# A helical minibinder against a Streptomyces DUF6415 protein

The target, a DUF6415 family natural product biosynthesis protein from Streptomyces: MTVNASLPVDALTMRATTARLLADDAGPFSPSELDTLTLTLKGYLQLLVPEVEQAAAQPPDHDPTMTVPVACAVVAVAEARRKLDIPLRPGASAASAYARRLARSVDWLLTGLESLGGAQP

The 76-residue starting binder: MSEEEKEEIIEELEEIIEELIEFAEKFKEILKKAKKALKKLSPKELEKFVKHIRFAIEMLKGIISELEDVIEEIEE

Modelled complex:
């Protein structure tokens, strides 16, 4: 029986996806590619947001080195939730920029989860 | 671009700016308290603290990049 609530999400796959969008030589992407990337990234955010929020709300032991990652995680969660609610503006430039913003949130949430020890088993 | 669309963009820029300010203020408070905590940290704990500070700096840069991306969303 696997405890899937505490299993790490496949961080390498998620970061490979975000790197495609955030690299200096990224793109250009077709509209179909951006649609797919956007749906994928939104799915990643739906998985990550509750995990990071939970980890940030119950910081590990009385560890003063955790104040910074807790603060980062709170901001990252708030940003991700706000971005998920933004209606996409028309145009290829808008689609590309929105996907990069989602990718940035995925990277922030992954780092938050790693820094807070993940949802430790 | 309609006046309503212009207002929505300004509001989004304002929201991002407000989040940046809130994060920076929280980070400043953490650093003020860290002066005392640094005296008690082991070398390993100090390395971990510095790593977390570096990430917070990268997030600040990223929030600024959000502003650039919002501008790009409207430049088409």
């Amino acid at each position: 029986m696997t405890v899937n609530a505490s299993l790490p999400v496949d961080a390498l796959t998620m970061r490979a996806t975000t790197a495609r969008l955030l690299a200096d030589d990224a793109g250009p992407f077709s509209p179909s590619e951006l649609d797919t990337l956007t749906l994928t990234l939104k799915g990643y955010l739906q998985l990550l947001v509750p995990e990071v929020e939970q980890a940030a709300a119950q910081p590990p032991d009385h560890d003063p080195t955790m104040t910074v990652p807790v603060a980062c995680a709170v901001v990252a969660v708030a940003e991700a939730r706000r971005k998920l609610d933004i209606p996409l503006r028309p145009g290829a430039s808008a689609a590309s920029a929105y996907a990069r913003r989602l990718a940035r949130s995925v990277d922030w949430l992954l780092t938050g989860l790693e820094s807070l020890g993940g949802a430790q088993p | 671009m309609s006046e309503e669309e212009k207002e929505e963009i300004i509001e989004e820029l304002e929201e991002i700016i407000e989040e940046l300010i809130e994060f920076a203020e929280k980070f400043k408070e953490i650093l003020k308290k860290a002066k005392k905590a640094l005296k008690k940290l082991s070398p390993k704990e100090l390395e971990k603290f510095v790593k977390h500070i570096r990430f917070a700096i990268e997030m600040l840069k990223g929030i600024i990049s959000e502003l650039e991306d919002v501008i790009e969303e409207i430049e088409e």

The site is mostly helical. At one end the target presents a largely nonpolar face, with Val68, Pro69, Cys72, Val75, Ala76 and Trp108. At the other it carries a basic patch of Arg82, Lys83, Arg89, Arg100, Arg101 and Arg104, bordered by the acidic Glu79. The binder lays two helices across both regions.

All structures and binding effects here come from computation, and none is measured. Each mutant is made from, and compared with, the best design so far, called the working design. Swaps are always in the binder.

## Along the binder's helix 2

The p.Glu72Ala swap, near the end of helix 2, leaves predicted affinity essentially unchanged. Glutamate forms a salt bridge with target Arg100, rests on Ala97 and has a backbone hydrogen bond with Ser93, whereas alanine only grazes Ser93. These peripheral contacts seem dispensable. The starting binder remains the working design.

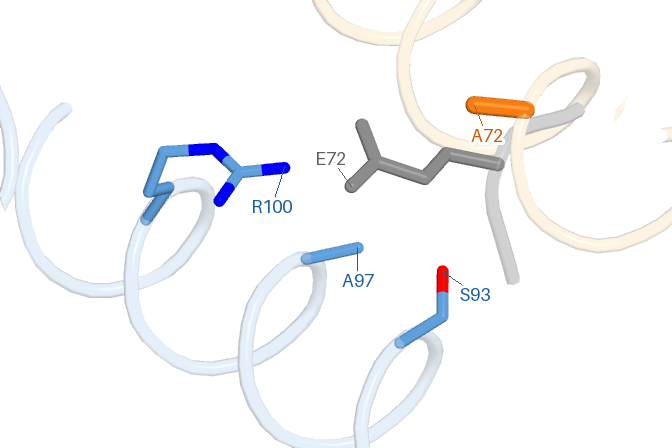
The p.Glu72Ala swap beside target Ser93, Ala97 and Arg100, with the old side chain gray, the new one orange and target residues blue. Dashes in these pictures mark polar contacts in a single prediction; the discussion ignores those that don't recur across predictions.

With p.His52Val, earlier in the same helix, the modelled interface deteriorates. Both side chains lie against target Val68 and Pro69, so the local contacts offer little explanation. Binder Phe55 does lose target Trp108 and pick up Gly112, which may reflect a less favorable fit nearby. His52 stays.

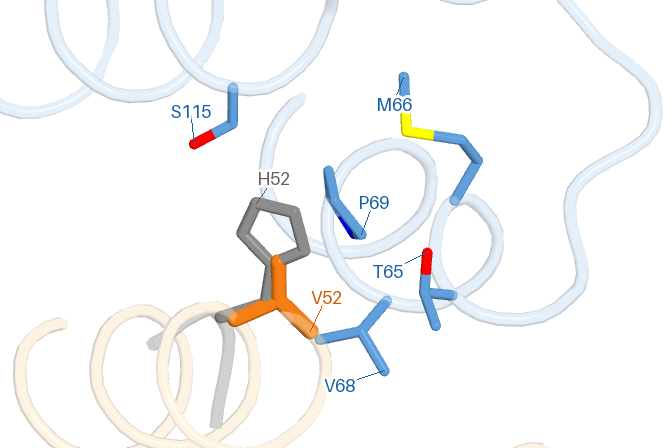
The p.His52Val swap with target Thr65, Val68 and Pro69.

Predicted affinity decreases for the double mutant p.Ala56Thr and p.Glu72Asp. Threonine presses on target Cys72, which alanine only brushes. Aspartate keeps the bridge to target Arg100 but gives up Ser93 and Ala97. Since alanine is tolerated at binder position 72, crowding at 56 is a plausible cause, though it is not tested alone. Neither swap is kept.

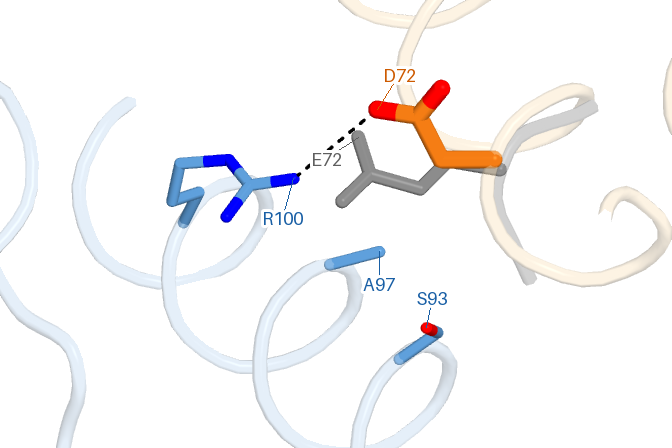
The p.Glu72Asp swap with target Ser93, Ala97 and Arg100.

The mid-helix swap p.Met59Tyr is predicted to diminish binding sharply. Methionine reaches target Cys72, Val75, Ala76 and Trp108, while tyrosine retains only the last two. Binder Ile63 also loses Trp108. A rigid ring probably cannot follow this surface as a slender, flexible chain does, and Met59 is retained.

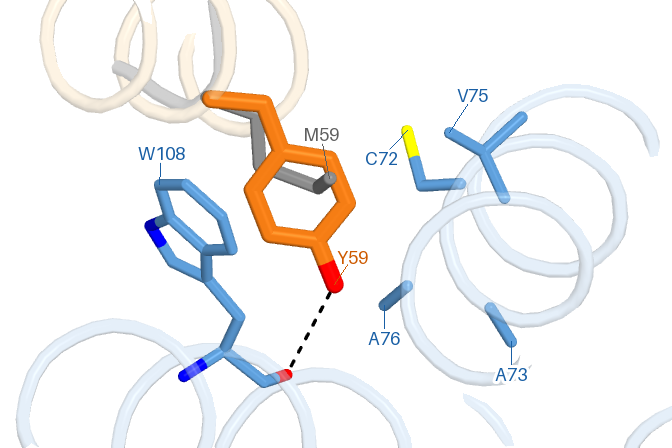
The p.Met59Tyr swap among target Cys72, Val75, Ala76 and Trp108.

## Facing the basic patch

With p.Asp69Glu, late in helix 2, predicted affinity increases. Aspartate bridges to target Arg100 and Arg104, while glutamate, one methylene longer, pairs with Arg101 and Arg104. On helix 1, binder Ile9, Glu12 and Ile16 gain packing against target Arg89, Ile86 and Arg82, respectively. Binder Glu12 and Glu66 give up their bridges to Arg101, so the benefit may lie in a better overall seating. This mutant becomes the working design.

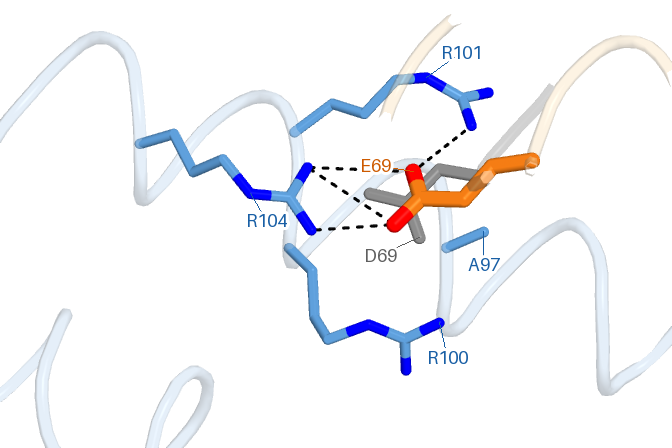
The p.Asp69Glu swap with target Ala97, Arg100, Arg101 and Arg104.

One turn back, p.Glu66Ile makes the modelled interface deteriorate markedly. Glutamate bridges to target Arg82, Lys83 and Arg104, despite lying near the like-charged Glu79. Isoleucine keeps only the packing against Arg101, and binder Glu69 loses its bridge to that arginine. Leaving this cluster of positive charges without its partner is the likely cost. The swap is dropped.

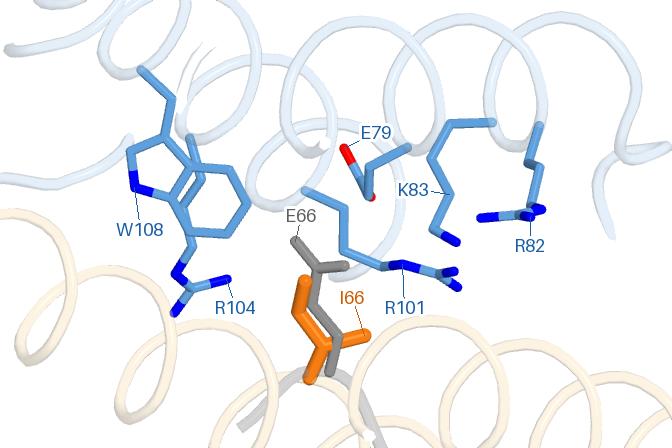
The p.Glu66Ile swap amid target Glu79, Arg82, Lys83, Arg101 and Arg104.

## The nonpolar face and its edges

Combining p.Phe49Ile and p.Met59Val in helix 2 brings a large decrease in predicted affinity. Isoleucine settles against target Thr65, which phenylalanine hardly reaches in the working design. Valine holds Trp108 but falls short of Cys72, Val75 and Ala76. That loss echoes the tyrosine mutant and makes position 59 the likelier cause, although the effects are not separated. Both swaps are discarded.

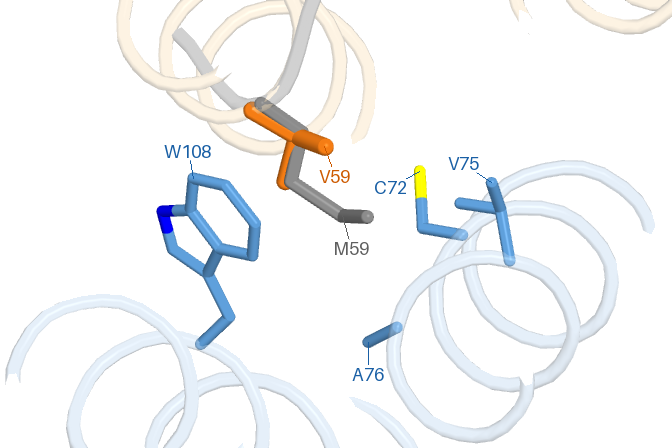
The p.Met59Val swap with target Cys72, Val75, Ala76 and Trp108.

The mutant p.Ala34Lys, toward the end of helix 1, makes no appreciable difference to the modelled interface. Alanine has no consistent partner, and the longer lysine reaches target Thr67. An extra contact at this rim apparently adds little, so the working design keeps alanine.

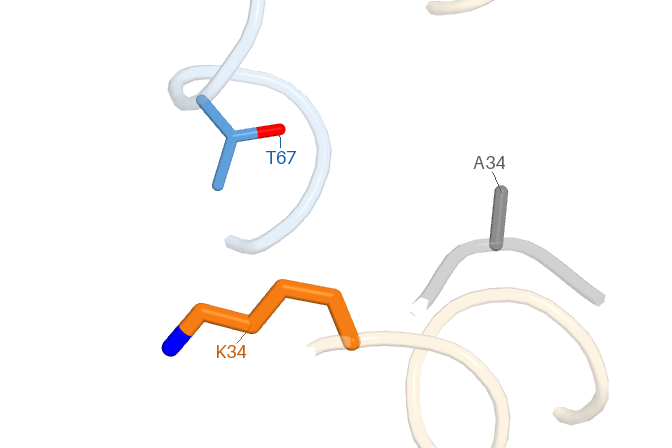
The p.Ala34Lys swap beside target Thr67, with the old binder superimposed on the new pose.

Together, p.Glu8Phe in helix 1 and p.Phe55Val in helix 2 are predicted to diminish binding. The new phenylalanine lies on target Arg89, which glutamate scarcely meets. At binder position 55, a ring spanning target Cys72, Trp108 and Thr111 gives way to a valine that just grazes Thr111. The lost nonpolar cover plausibly outweighs the peripheral gain, and the pair is set aside.

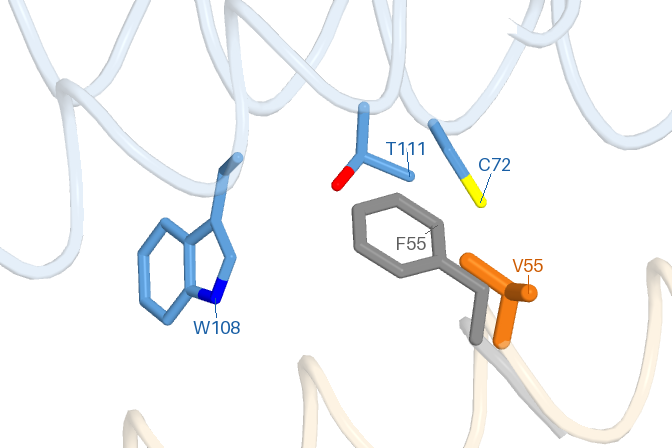
The p.Phe55Val swap with target Cys72, Trp108 and Thr111.

For p.Ile30Val in helix 1 with p.Lys48His in helix 2, predicted affinity decreases. Valine preserves isoleucine's contacts with target Thr67 and Val68. Histidine, shorter than lysine and mostly uncharged, loses both the bridge to target Asp63 and the packing on Thr65. This points toward position 48 without isolating it. Neither swap carries forward.

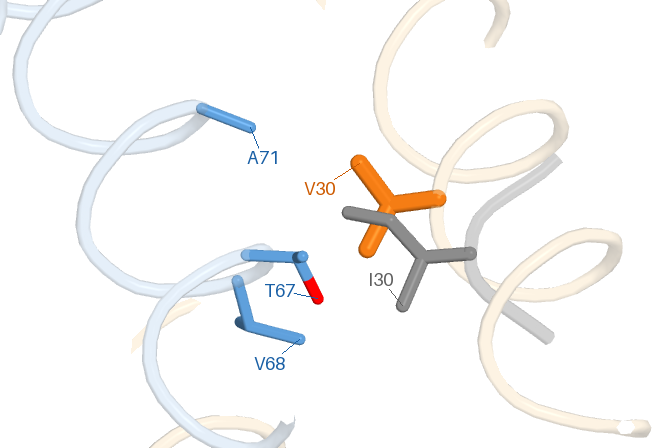
The p.Ile30Val swap with target Thr67, Val68 and Ala71.

## Around the target's Glu79, arginines and Trp108

The modelled interface deteriorates severely with p.Glu66Asp and p.Glu69Arg in helix 2. Aspartate bridges to target Arg101 in place of Arg82, Lys83 and Arg104. Arginine forfeits Glu69's bridges to Arg101 and Arg104 and puts a positive charge against target Arg100. Both lost pairing and repulsion could contribute, and the two glutamates stay.

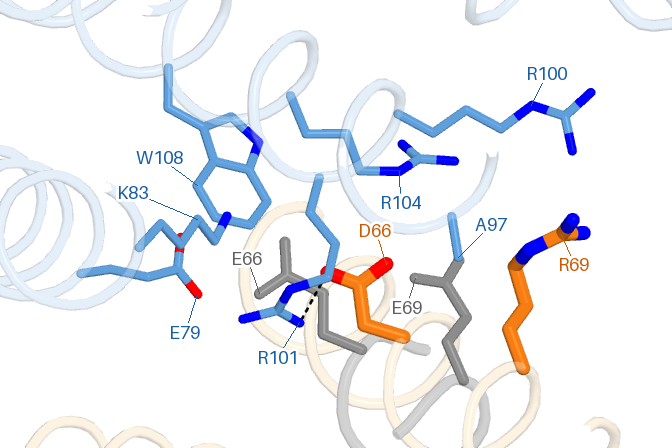
The p.Glu66Asp and p.Glu69Arg swaps facing target Lys83, Arg100, Arg101 and Arg104.

In the middle of helix 1, p.Glu19Lys is predicted to diminish binding. Glutamate sits close to the like-charged target Glu79 but bridges to Arg82. Lysine lies against Glu79 without forming a salt bridge, and the Arg82 pairing disappears. Reversing the charge may simply exchange one awkward neighbor for another. The working design is unchanged.

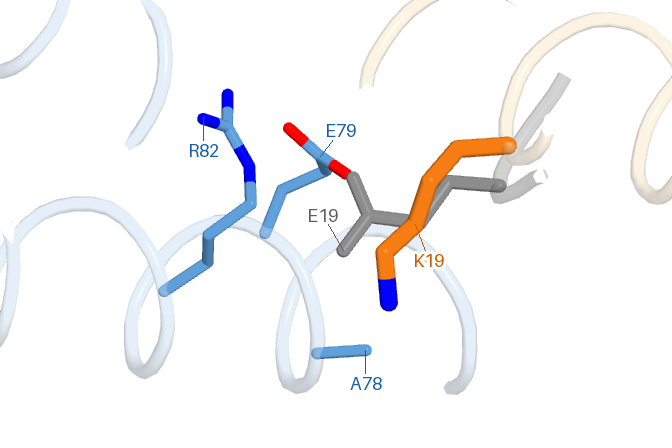
The p.Glu19Lys swap with target Ala78, Glu79 and Arg82.

Predicted affinity also decreases with p.Glu12Leu, two turns earlier. Glutamate bridges to target Arg82 and Arg89 and rests against Ile86, while leucine merely brushes Arg101. Binder Glu15 and Ile16 lose their packing on Arg82 too. A carboxylate seems to help seat this end of helix 1 among the arginines, and Glu12 remains.

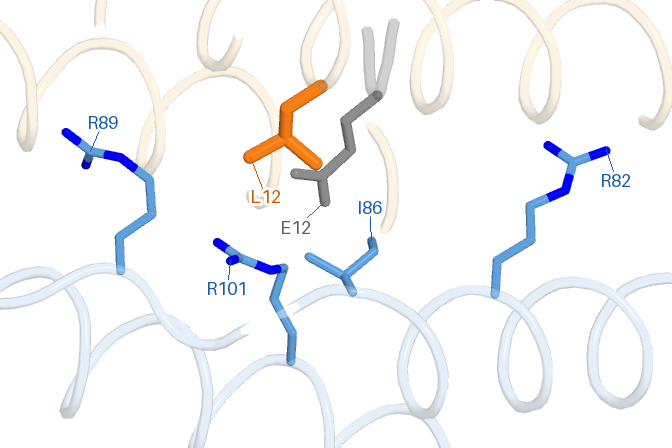
The p.Glu12Leu swap with target Arg82, Ile86, Arg89 and Arg101.

Pairing p.Glu19Asn in helix 1 with p.Ile63Val in helix 2 leaves predicted affinity about level. Neutral asparagine hydrogen-bonds to target Glu79, removing the like-charge contact along with the Arg82 bridge. Valine meets target Trp108 as isoleucine does. Each swap could be harmless, or their effects could cancel. Neither is adopted.

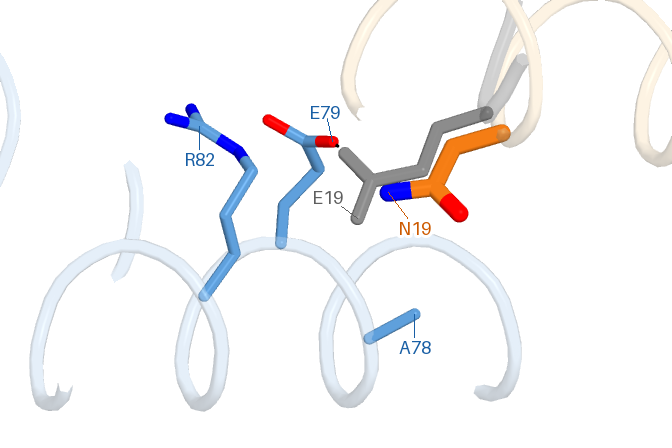
The p.Glu19Asn swap with target Ala78, Glu79 and Arg82.

With p.Met59Ile in helix 2, the modelled interface deteriorates. Isoleucine keeps target Cys72 and Trp108 but misses Val75 and Ala76, and binder Ile63 comes off Trp108. Like tyrosine and valine, it covers only part of methionine's footprint, which suggests that shape and reach matter beyond hydrophobicity. Methionine stays.

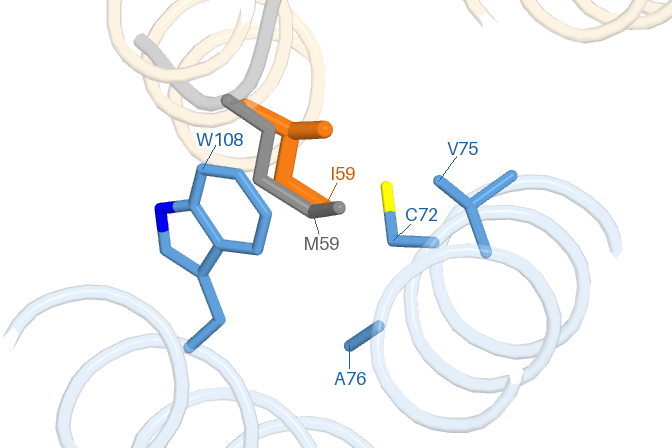
The p.Met59Ile swap with target Cys72, Val75, Ala76 and Trp108.

The combination of p.Glu19Thr in helix 1 and p.Val70Ile in helix 2 is predicted to boost binding. Threonine gives up the bridge to target Arg82 but both hydrogen-bonds to Glu79 and packs against it, free of glutamate's repulsion. Isoleucine lightly touches target Arg89 and Arg101, where valine brushes only Arg101. Asparagine makes a hydrogen bond to Glu79 too, with no net gain in its mutant, so threonine's packing or the larger residue at 70 may matter. Both swaps enter the working design.

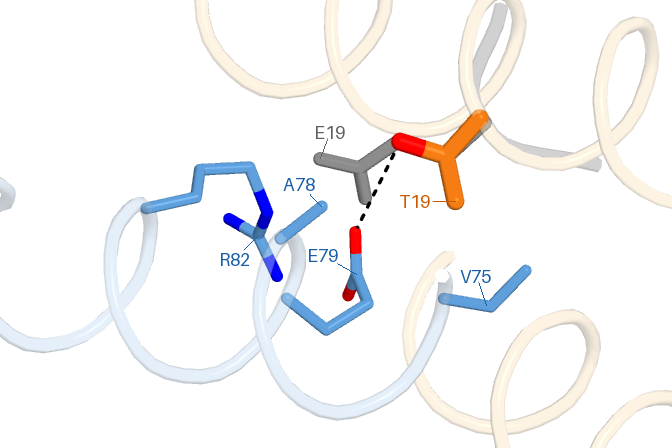
The p.Glu19Thr swap with target Val75, Glu79 and Arg82.

Predicted affinity decreases when p.Glu66Asp is joined by p.Glu73Leu, near the end of helix 2. Aspartate here keeps the bridges to target Lys83 and Arg104, losing its packing against the latter. Leucine lies on target Ser93 and Ala94 but cannot replace Glu73's bridges to Arg89 and Arg101. The missing charge at 73 is a reasonable suspect, though the shorter acid at 66 may share the cost. Neither swap is kept.

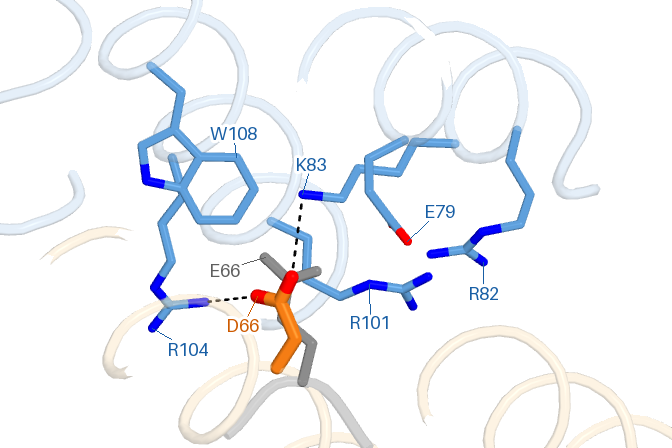
The p.Glu66Asp swap with target Glu79, Lys83, Arg101 and Arg104.

## The whole interface

The best design overall carries p.Glu19Thr, p.Asp69Glu and p.Val70Ile. Its interface is confidently modelled, and its predicted affinity exceeds that of the starting binder.

Its sequence: MSEEEKEEIIEELEEIIETLIEFAEKFKEILKKAKKALKKLSPKELEKFVKHIRFAIEMLKGIISELEEIIEEIEE

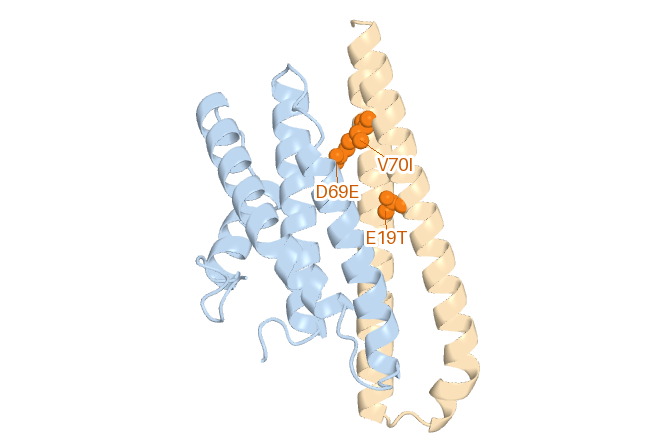
The final complex, with the target pale blue, the binder pale orange and the side chains that differ from the start as orange spheres.

On the target's nonpolar face, the predictions favor a long, flexible methionine at binder position 59, spanning target Cys72, Val75, Ala76 and Trp108. Ring-shaped and branched replacements both fare worse. Binder Phe55 and His52 are also worth keeping, and more tentatively Lys48 and a small residue at 56. Binder Phe23 and Ile63 help cover this face, though neither is tested alone.

Against the basic patch, the predictions favor acids, particularly glutamate at binder positions 12, 66 and 69, and probably 73. Opposite target Glu79, they favor a small, neutral hydrogen-bond donor at 19, with Thr19 supported only in company with Ile70. Binder positions 34 and 72 appear more forgiving. The changes to avoid are those that leave the nonpolar face partly uncovered, replace the central acids with hydrocarbon side chains, or bring positive charge up to the target's arginines.